Mutating a minibinder against a HigA family antidote

The target is an addiction module HigA family antidote from Betaproteobacteria.

Target sequence: MGMHNPPHPGQLIQHEVIVPLGLSLEQAADKFQVDVQYLGAVLAGQVELSTELAKGLEDAGVSTARAWLAMQSAFDRSRAV

Starting binder: SAPAHLAALFDFLAYVEEGVSPEDAVRLAYRDAKRRYPEDVVEVYREMAERYGFPEWLLEALEEAARQ

Backbone model:
């Protein structure tokens, strides 16, 4: 049995980046240079991870934009079936 | 800790970037981390498996790999 529901990229950002770094939502939005309302929606799994957020994560030293976009694509593929 | 979470995340995402399924990416990244990283990084993969609802067989495989 394989995994049927990979996590939304926002779950990874929240639990593996924001929480461990002790950032508030506002601090994270500033760090990744995105709108705070948009970031909140991504973390809640309501909105896809944009190229803007992927770039902001990369510029902050959190993996690469390509890797984050690949994770979004993997999530999207799991839901499209 | 933050460094451990970031290290685990980076290796996982590297496999996903190459087109590996997220399930396989966790398994492979965990195996690699066991060889290179302290136990606190290895433990993050177990936390991820539980947090994201990975199947029980994957959790057992991760624990078995940790013993090697």
């Amino acid at each position: 049995m394989g995994m049927h529901n990979p996590p939304h990229p926002g779950q990874l950002i929240q639990h593996e980046v924001i929480v461990p770094l002790g950032l508030s939502l506002e601090q994270a939005a500033d760090k990744f240079q995105v709108d705070v309302q948009y970031l909140g929606a991504v973390l809640a799994g309501q909105v896809e991870l944009s190229t803007e957020l992927a770039k902001g994560l990369e510029d902050a030293g959190v993996s690469t934009a390509r890797a984050w976009l690949a994770m979004q694509s993997a999530f999207d593929r799991s839901r499209a079936v | 800790s933050a460094p451990a979470h970031l290290a685990a995340l980076f290796d996982f995402l590297a496999y996903v970037e190459e087109g590996v399924s997220p399930e396989d990416a966790v398994r492979l990244a965990y195996r690699d981390a066991k060889r290179r990283y302290p136990e606190d990084v290895v433990e993050v993969y177990r936390e991820m498996a539980e947090r994201y609802g990975f199947p029980e067989w994957l959790l057992e495989a991760l624990e078995e790999a940790a013993r090697q």

All structures and binding effects here are computed estimates that would need confirming by experiment.

Round 1 tries V16F. Judged against the template (the best design so far, here the starting binder), its predicted hold is looser. Binder Val16, in helix 1, rests on target Ala70 and Met71. The variant has no reliable pose, but a phenyl ring may simply be too bulky there.

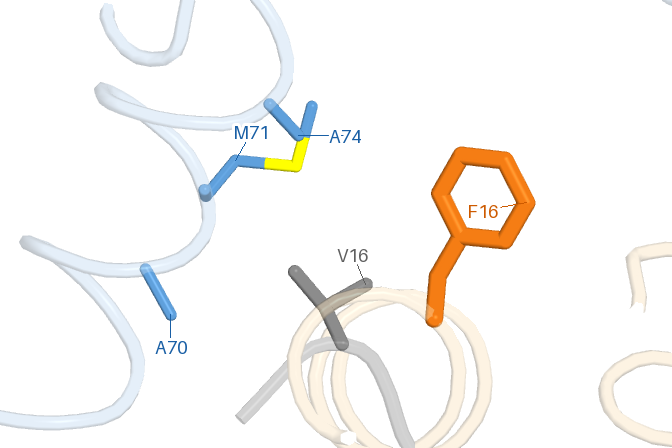
V16F overlaid on the template's pose near target Ala70, Met71 and Ala74, with the old side chain gray, the new one orange and target residues blue. Throughout, dashed lines are the polar contacts of just the one model drawn; the text goes by what most predictions agree on, which may be fewer bonds.

In round 2, the L13I/F54M variant is predicted to lose affinity. Binder Leu13 in helix 1 lies against target Trp68 and Met71, while the binder's loop residue Phe54 makes no lasting contact. That makes L13I the likelier cause, though this pair cannot prove it.

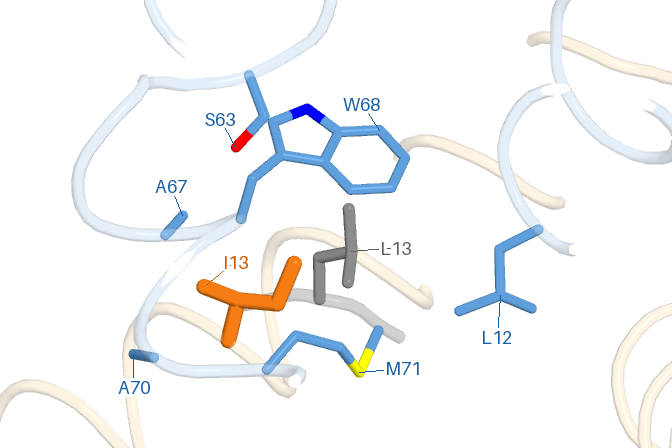
L13I beside target Trp68 and Met71.

Round 3, H5Y/L6Y/R51S/P55M, leaves the modelled hold looser. Binder His5 and Leu6 cover target Glu16, Val17 and Pro20, where two tyrosines may crowd each other. Serine also cannot reproduce the salt bridge from binder Arg51 to target Glu16, so there are several suspects.

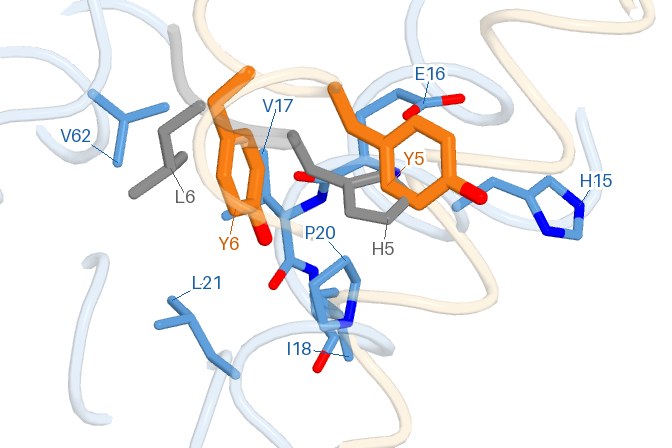
H5Y and L6Y on the template's pose, near target Glu16, Val17 and Pro20.

With M48L in round 4, the computed hold is looser than the template's. Binder Met48 in helix 3 leans on target Glu16. Leucine is also hydrophobic, but its shorter, forked side chain may not reach as well.

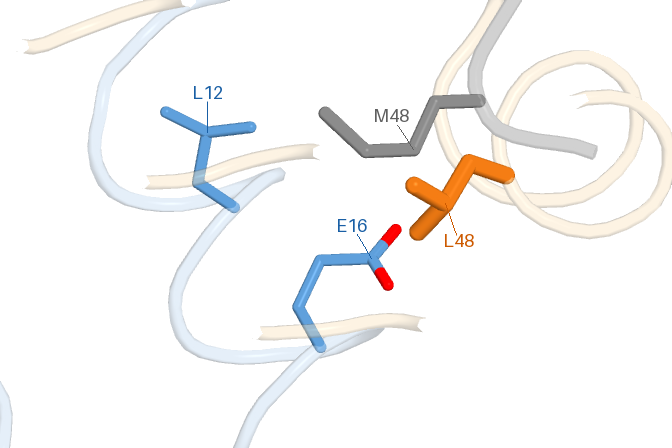
M48L on the template's pose, near target Leu12 and Glu16.

In round 5, the F10T variant gains predicted affinity and becomes the template. Binder Phe10 in helix 1 sits against target loop residues Val62 and Ser63, whereas threonine only grazes the serine. Reduced contact does not explain a gain; perhaps a small polar group suits this edge better than a large ring.

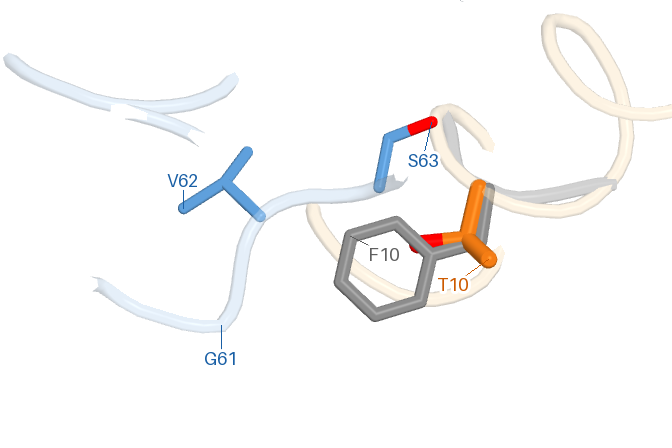
F10T beside target Gly61, Val62 and Ser63.

Round 6, H5L, leaves the expected hold far looser. Binder His5 lies against target Glu16 and Pro20. Leucine could suit the proline, but it offers the carboxylate no polar partner, which may be the cost.

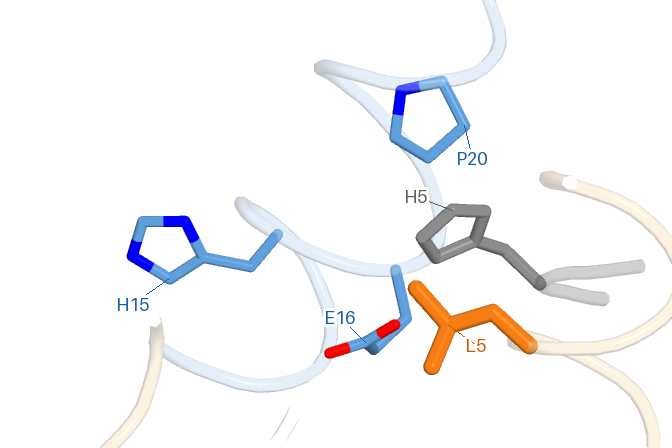
H5L on the template's pose, near target Glu16 and Pro20.

Round 7 brings F12Y/L13E/Y52K/F54Y, and the predicted hold is much looser. L13E puts a charge where the binder meets hydrophobic target Trp68 and Met71. Y52K removes a helix 3 tyrosine that touches target Pro7, Gln11 and Leu12 and hydrogen bonds to target Glu16 and the Gln11 backbone. Either could be damaging.

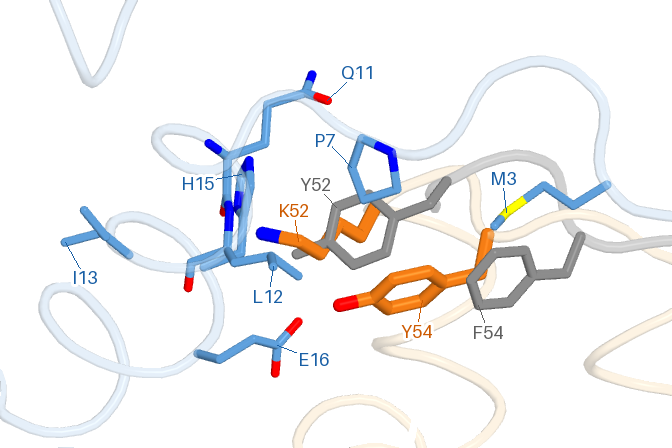
Y52K and F54Y on the template's pose, near target Met3, Pro7, Gln11 and Glu16.

The L13I/E23S variant of round 8 is computed to lose a great deal of affinity. Binder Glu23 in helix 2 only brushes target Met3, so suspicion again falls on disturbing the leucine next to target Trp68 and Met71.

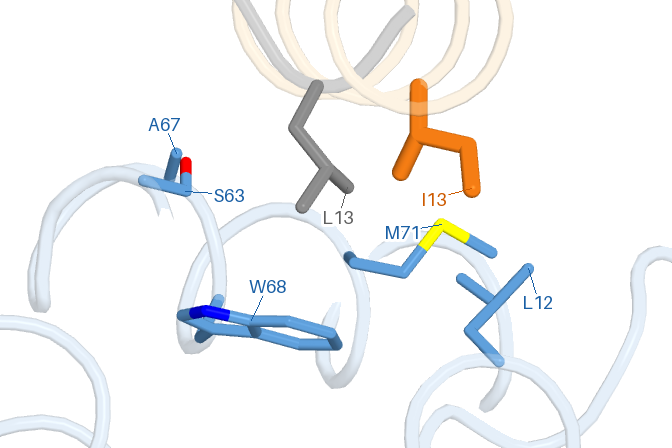
L13I on the template's pose, near target Ala67, Trp68 and Met71.

In round 9, F12M/M48D/Y52L/P55I leaves the modelled hold far looser. The binder gives up the Phe12 ring against target Leu12 and Met71, along with the hydrogen bonds of its own Tyr52. Aspartate at binder position 48 may also repel target Glu16. These effects cannot be separated here.

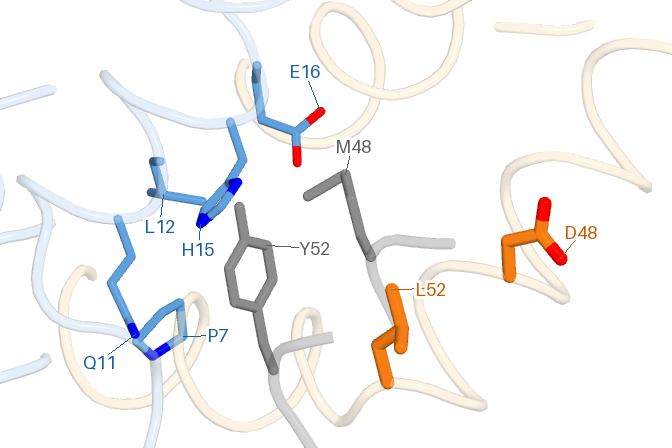
Y52L and M48D on the template's pose, near target Gln11, Leu12 and Glu16.

Round 10 tests L9Y/E17W/Y52K/F54Y, whose predicted hold is much looser than the template's. Binder Leu9 nestles among target Leu12, Glu16 and Trp68, and binder Glu17 lies along target Arg66 and Ala67. Large rings may fit poorly at these helix 1 sites, though losing binder Tyr52 could be enough by itself.

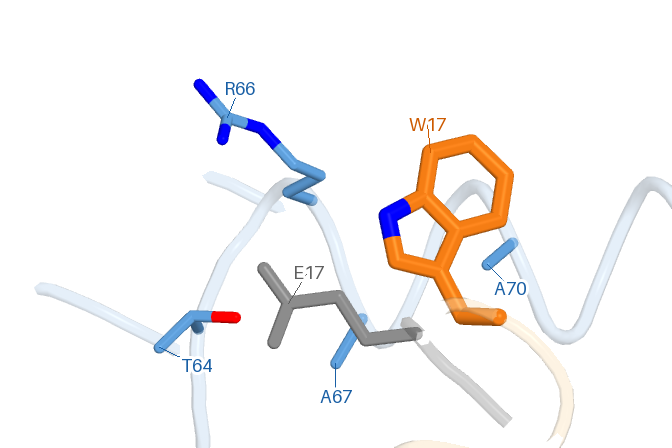
E17W on the template's pose, near target Arg66 and Ala67.

In round 11, the E23I/M48Y/Y52V/P55M variant suffers a large loss of computed affinity. Binder Glu23 and Pro55 hardly reach the target, which points to the two mutations facing target Glu16. Valine has neither the reach nor the hydroxyl of binder Tyr52, while the effect of M48Y cannot be read from this group.

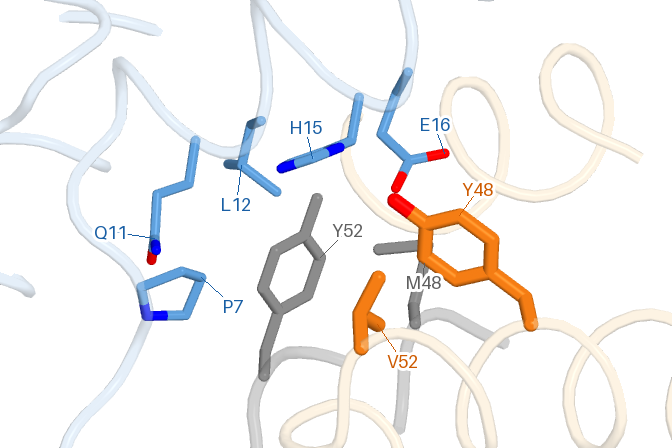
Y52V and M48Y on the template's pose, near target Pro7, Gln11 and Glu16.

Round 12, L9K, leaves the expected hold far looser. Lysine might look like a partner for target Glu16, but binder Leu9 also contacts target Leu12 and Trp68. Burying a charge against those probably costs more than a salt bridge could return.

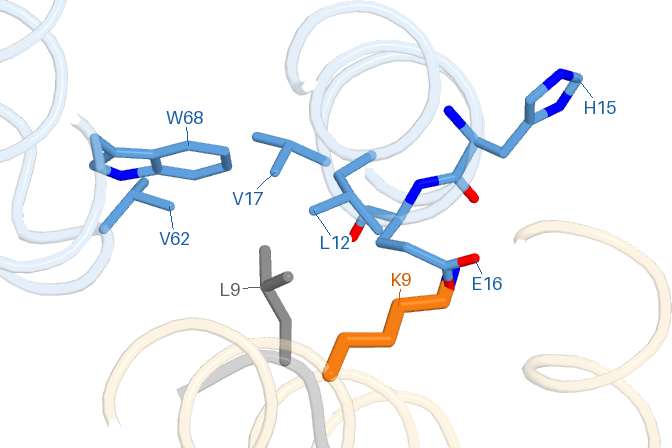
L9K on the template's pose, near target Leu12, Glu16 and Trp68.

With A2E in round 13, the predicted hold is looser. Binder Ala2, at the start of helix 1, touches target Pro20 and Leu21. That nonpolar patch presumably suits a methyl group better than a long, charged side chain.

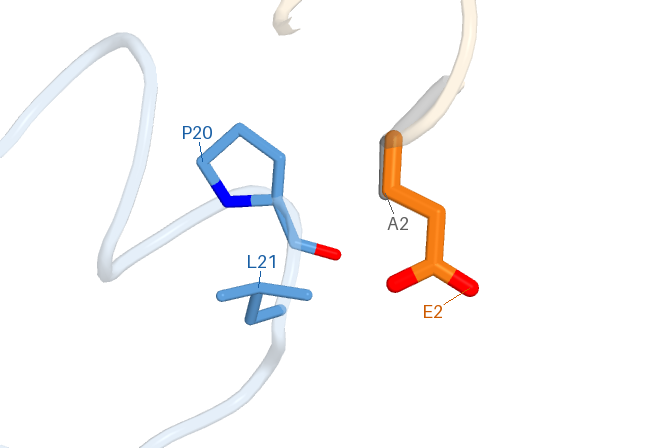
A2E beside target Pro20 and Leu21.

In round 14, the E23D/M48Y variant gains modelled affinity and becomes the template. Binder Asp23 has no stable target contact, and binder Tyr48 takes over the methionine's packing against target Glu16. Elsewhere, binder His5 gains a hydrogen bond to that glutamate, while binder Tyr52 loses its bond to the target Gln11 backbone. Tyrosine may supply the reach that leucine seemed to lack in round 4, but neither mutation is tested alone.

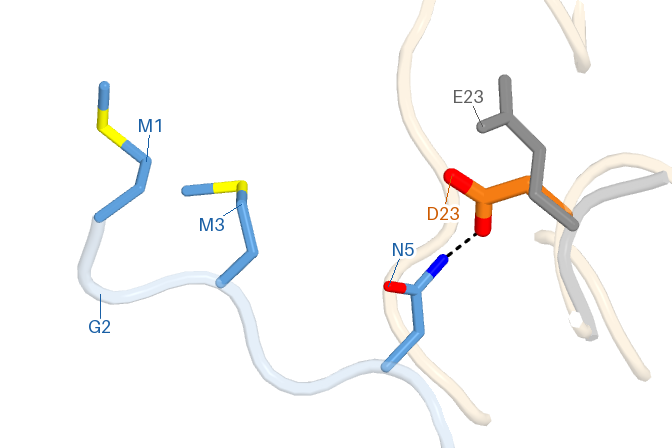
E23D shown with target Met1, Gly2, Met3 and Asn5.

Round 15, L6I/L13V, leaves the computed hold much looser, and the binder sits differently. Binder Leu6 contacts target Val17 and Val62, but the isoleucine lands on target Leu12, Glu16 and Trp68, the template's site for binder Leu9. Binder Val13 keeps target Met71 and loses Trp68. Both new residues branch at the beta carbon, which may hurt both the helix and its fit.

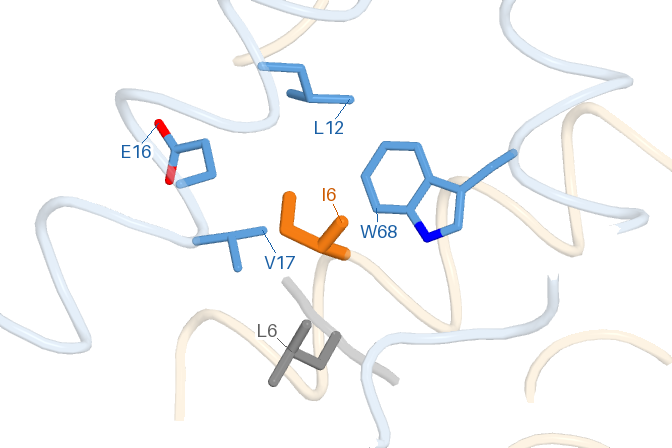
L6I near target Leu12, Glu16 and Trp68, with the old binder laid onto the new pose.

Round 16 tries E17A/Y37G/D40E/L59V. Its predicted hold is firmer, so it becomes the template. Binder Glu17 lay against target Arg66 and Ala67; alanine keeps the Ala67 contact and makes a backbone hydrogen bond to the arginine, perhaps by allowing a closer approach. The other mutations, in a loop and helices 3 and 4, have no consistent target contact but could act through the fold, so credit stays with the group.

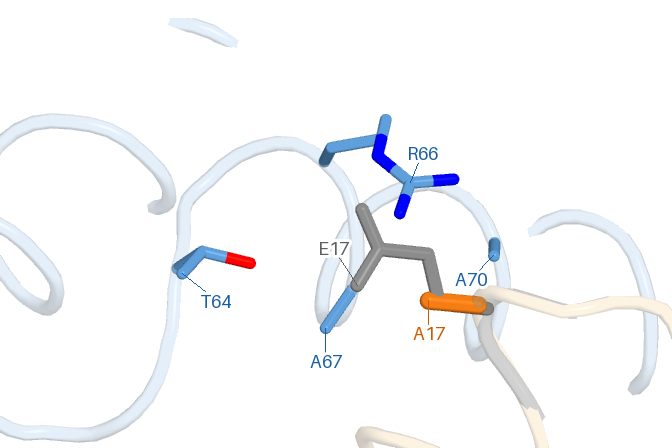
E17A beside target Arg66 and Ala67.

In round 17, the L6A/E18A/R51Q/Y52L variant is expected to lose affinity heavily. The mutations remove two polar partners of target Glu16: the charge of binder Arg51 and the hydroxyl of binder Tyr52. L6A also shortens the side chain covering target Val17 and Val62. Binder Glu18 only skims target Arg66 and probably matters less.

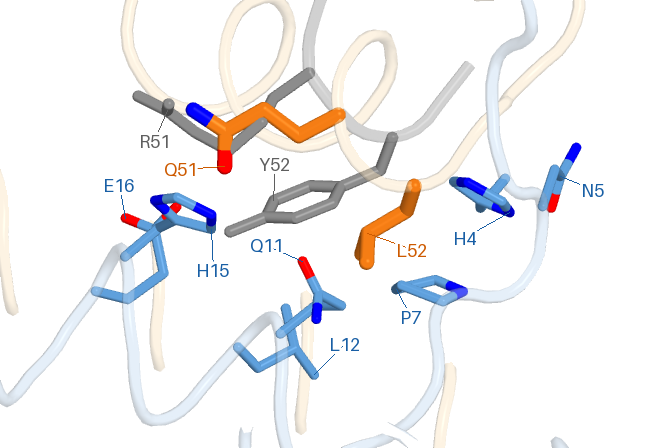
Y52L and R51Q on the template's pose, near target His15 and Glu16.

Round 18, L13I alone, leaves the predicted hold far looser. This isolates the mutation shared by rounds 2 and 8. No dependable pose emerges, but isoleucine matches leucine in size and is similarly hydrophobic, so shape against target Trp68 and Met71, or helix preference, is the likely issue.

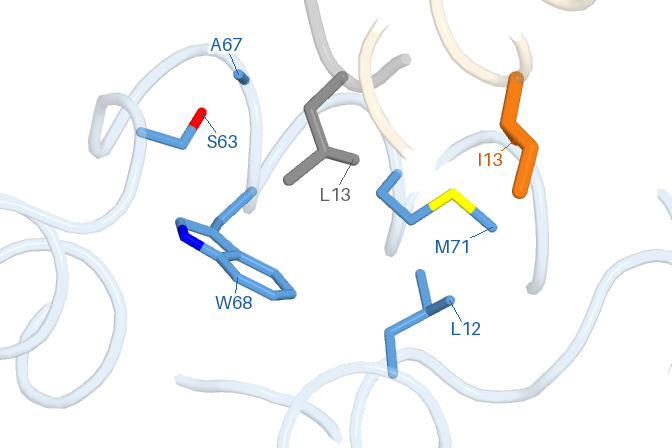
L13I on the template's pose, near target Leu12, Trp68 and Met71.

The best design overall comes from round 16. It carries F10T/E17A/E23D/Y37G/D40E/M48Y/L59V and is predicted to bind far better than the starting binder, with a confidently modelled interface.

Final binder: SAPAHLAALTDFLAYVAEGVSPDDAVRLAYRDAKRRGPEEVVEVYREYAERYGFPEWLVEALEEAARQ

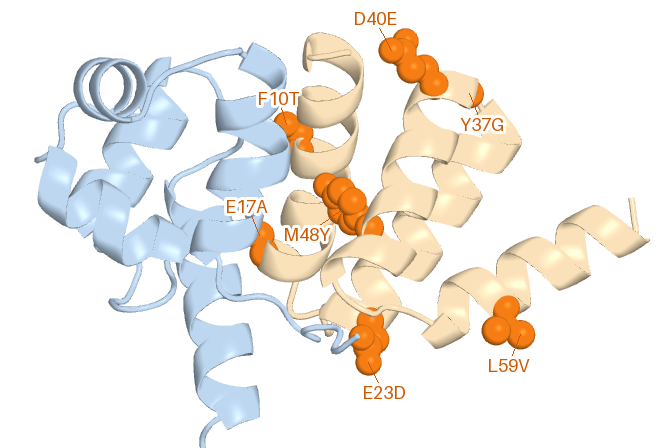
The whole final complex, with the target pale blue, the binder pale orange and side chains that differ from the start as orange spheres.

The predictions favor a hydrophobic face on binder helix 1: Leu6, Leu9, Phe12, Leu13 and Val16, covering target Leu12, Val17, Val62, Trp68, Ala70 and Met71. Binder Pro22 extends this onto target Pro6, Met71 and Ala74. They also favor surrounding target Glu16 with hydrogen bonds from binder His5 and Tyr52, a salt bridge from binder Arg51 and packing from binder Tyr48. Small side chains suit binder positions 2, 10 and 17, though the evidence for 17, like that for 6, 12, 51, 52 and tyrosine at 48, comes from combined mutations.

On the binder, the predictions argue most directly against charge at positions 2 and 9, leucine at 5 or 48, a bulky ring at 16 and beta branching at 13, where even isoleucine is a poor substitute for leucine.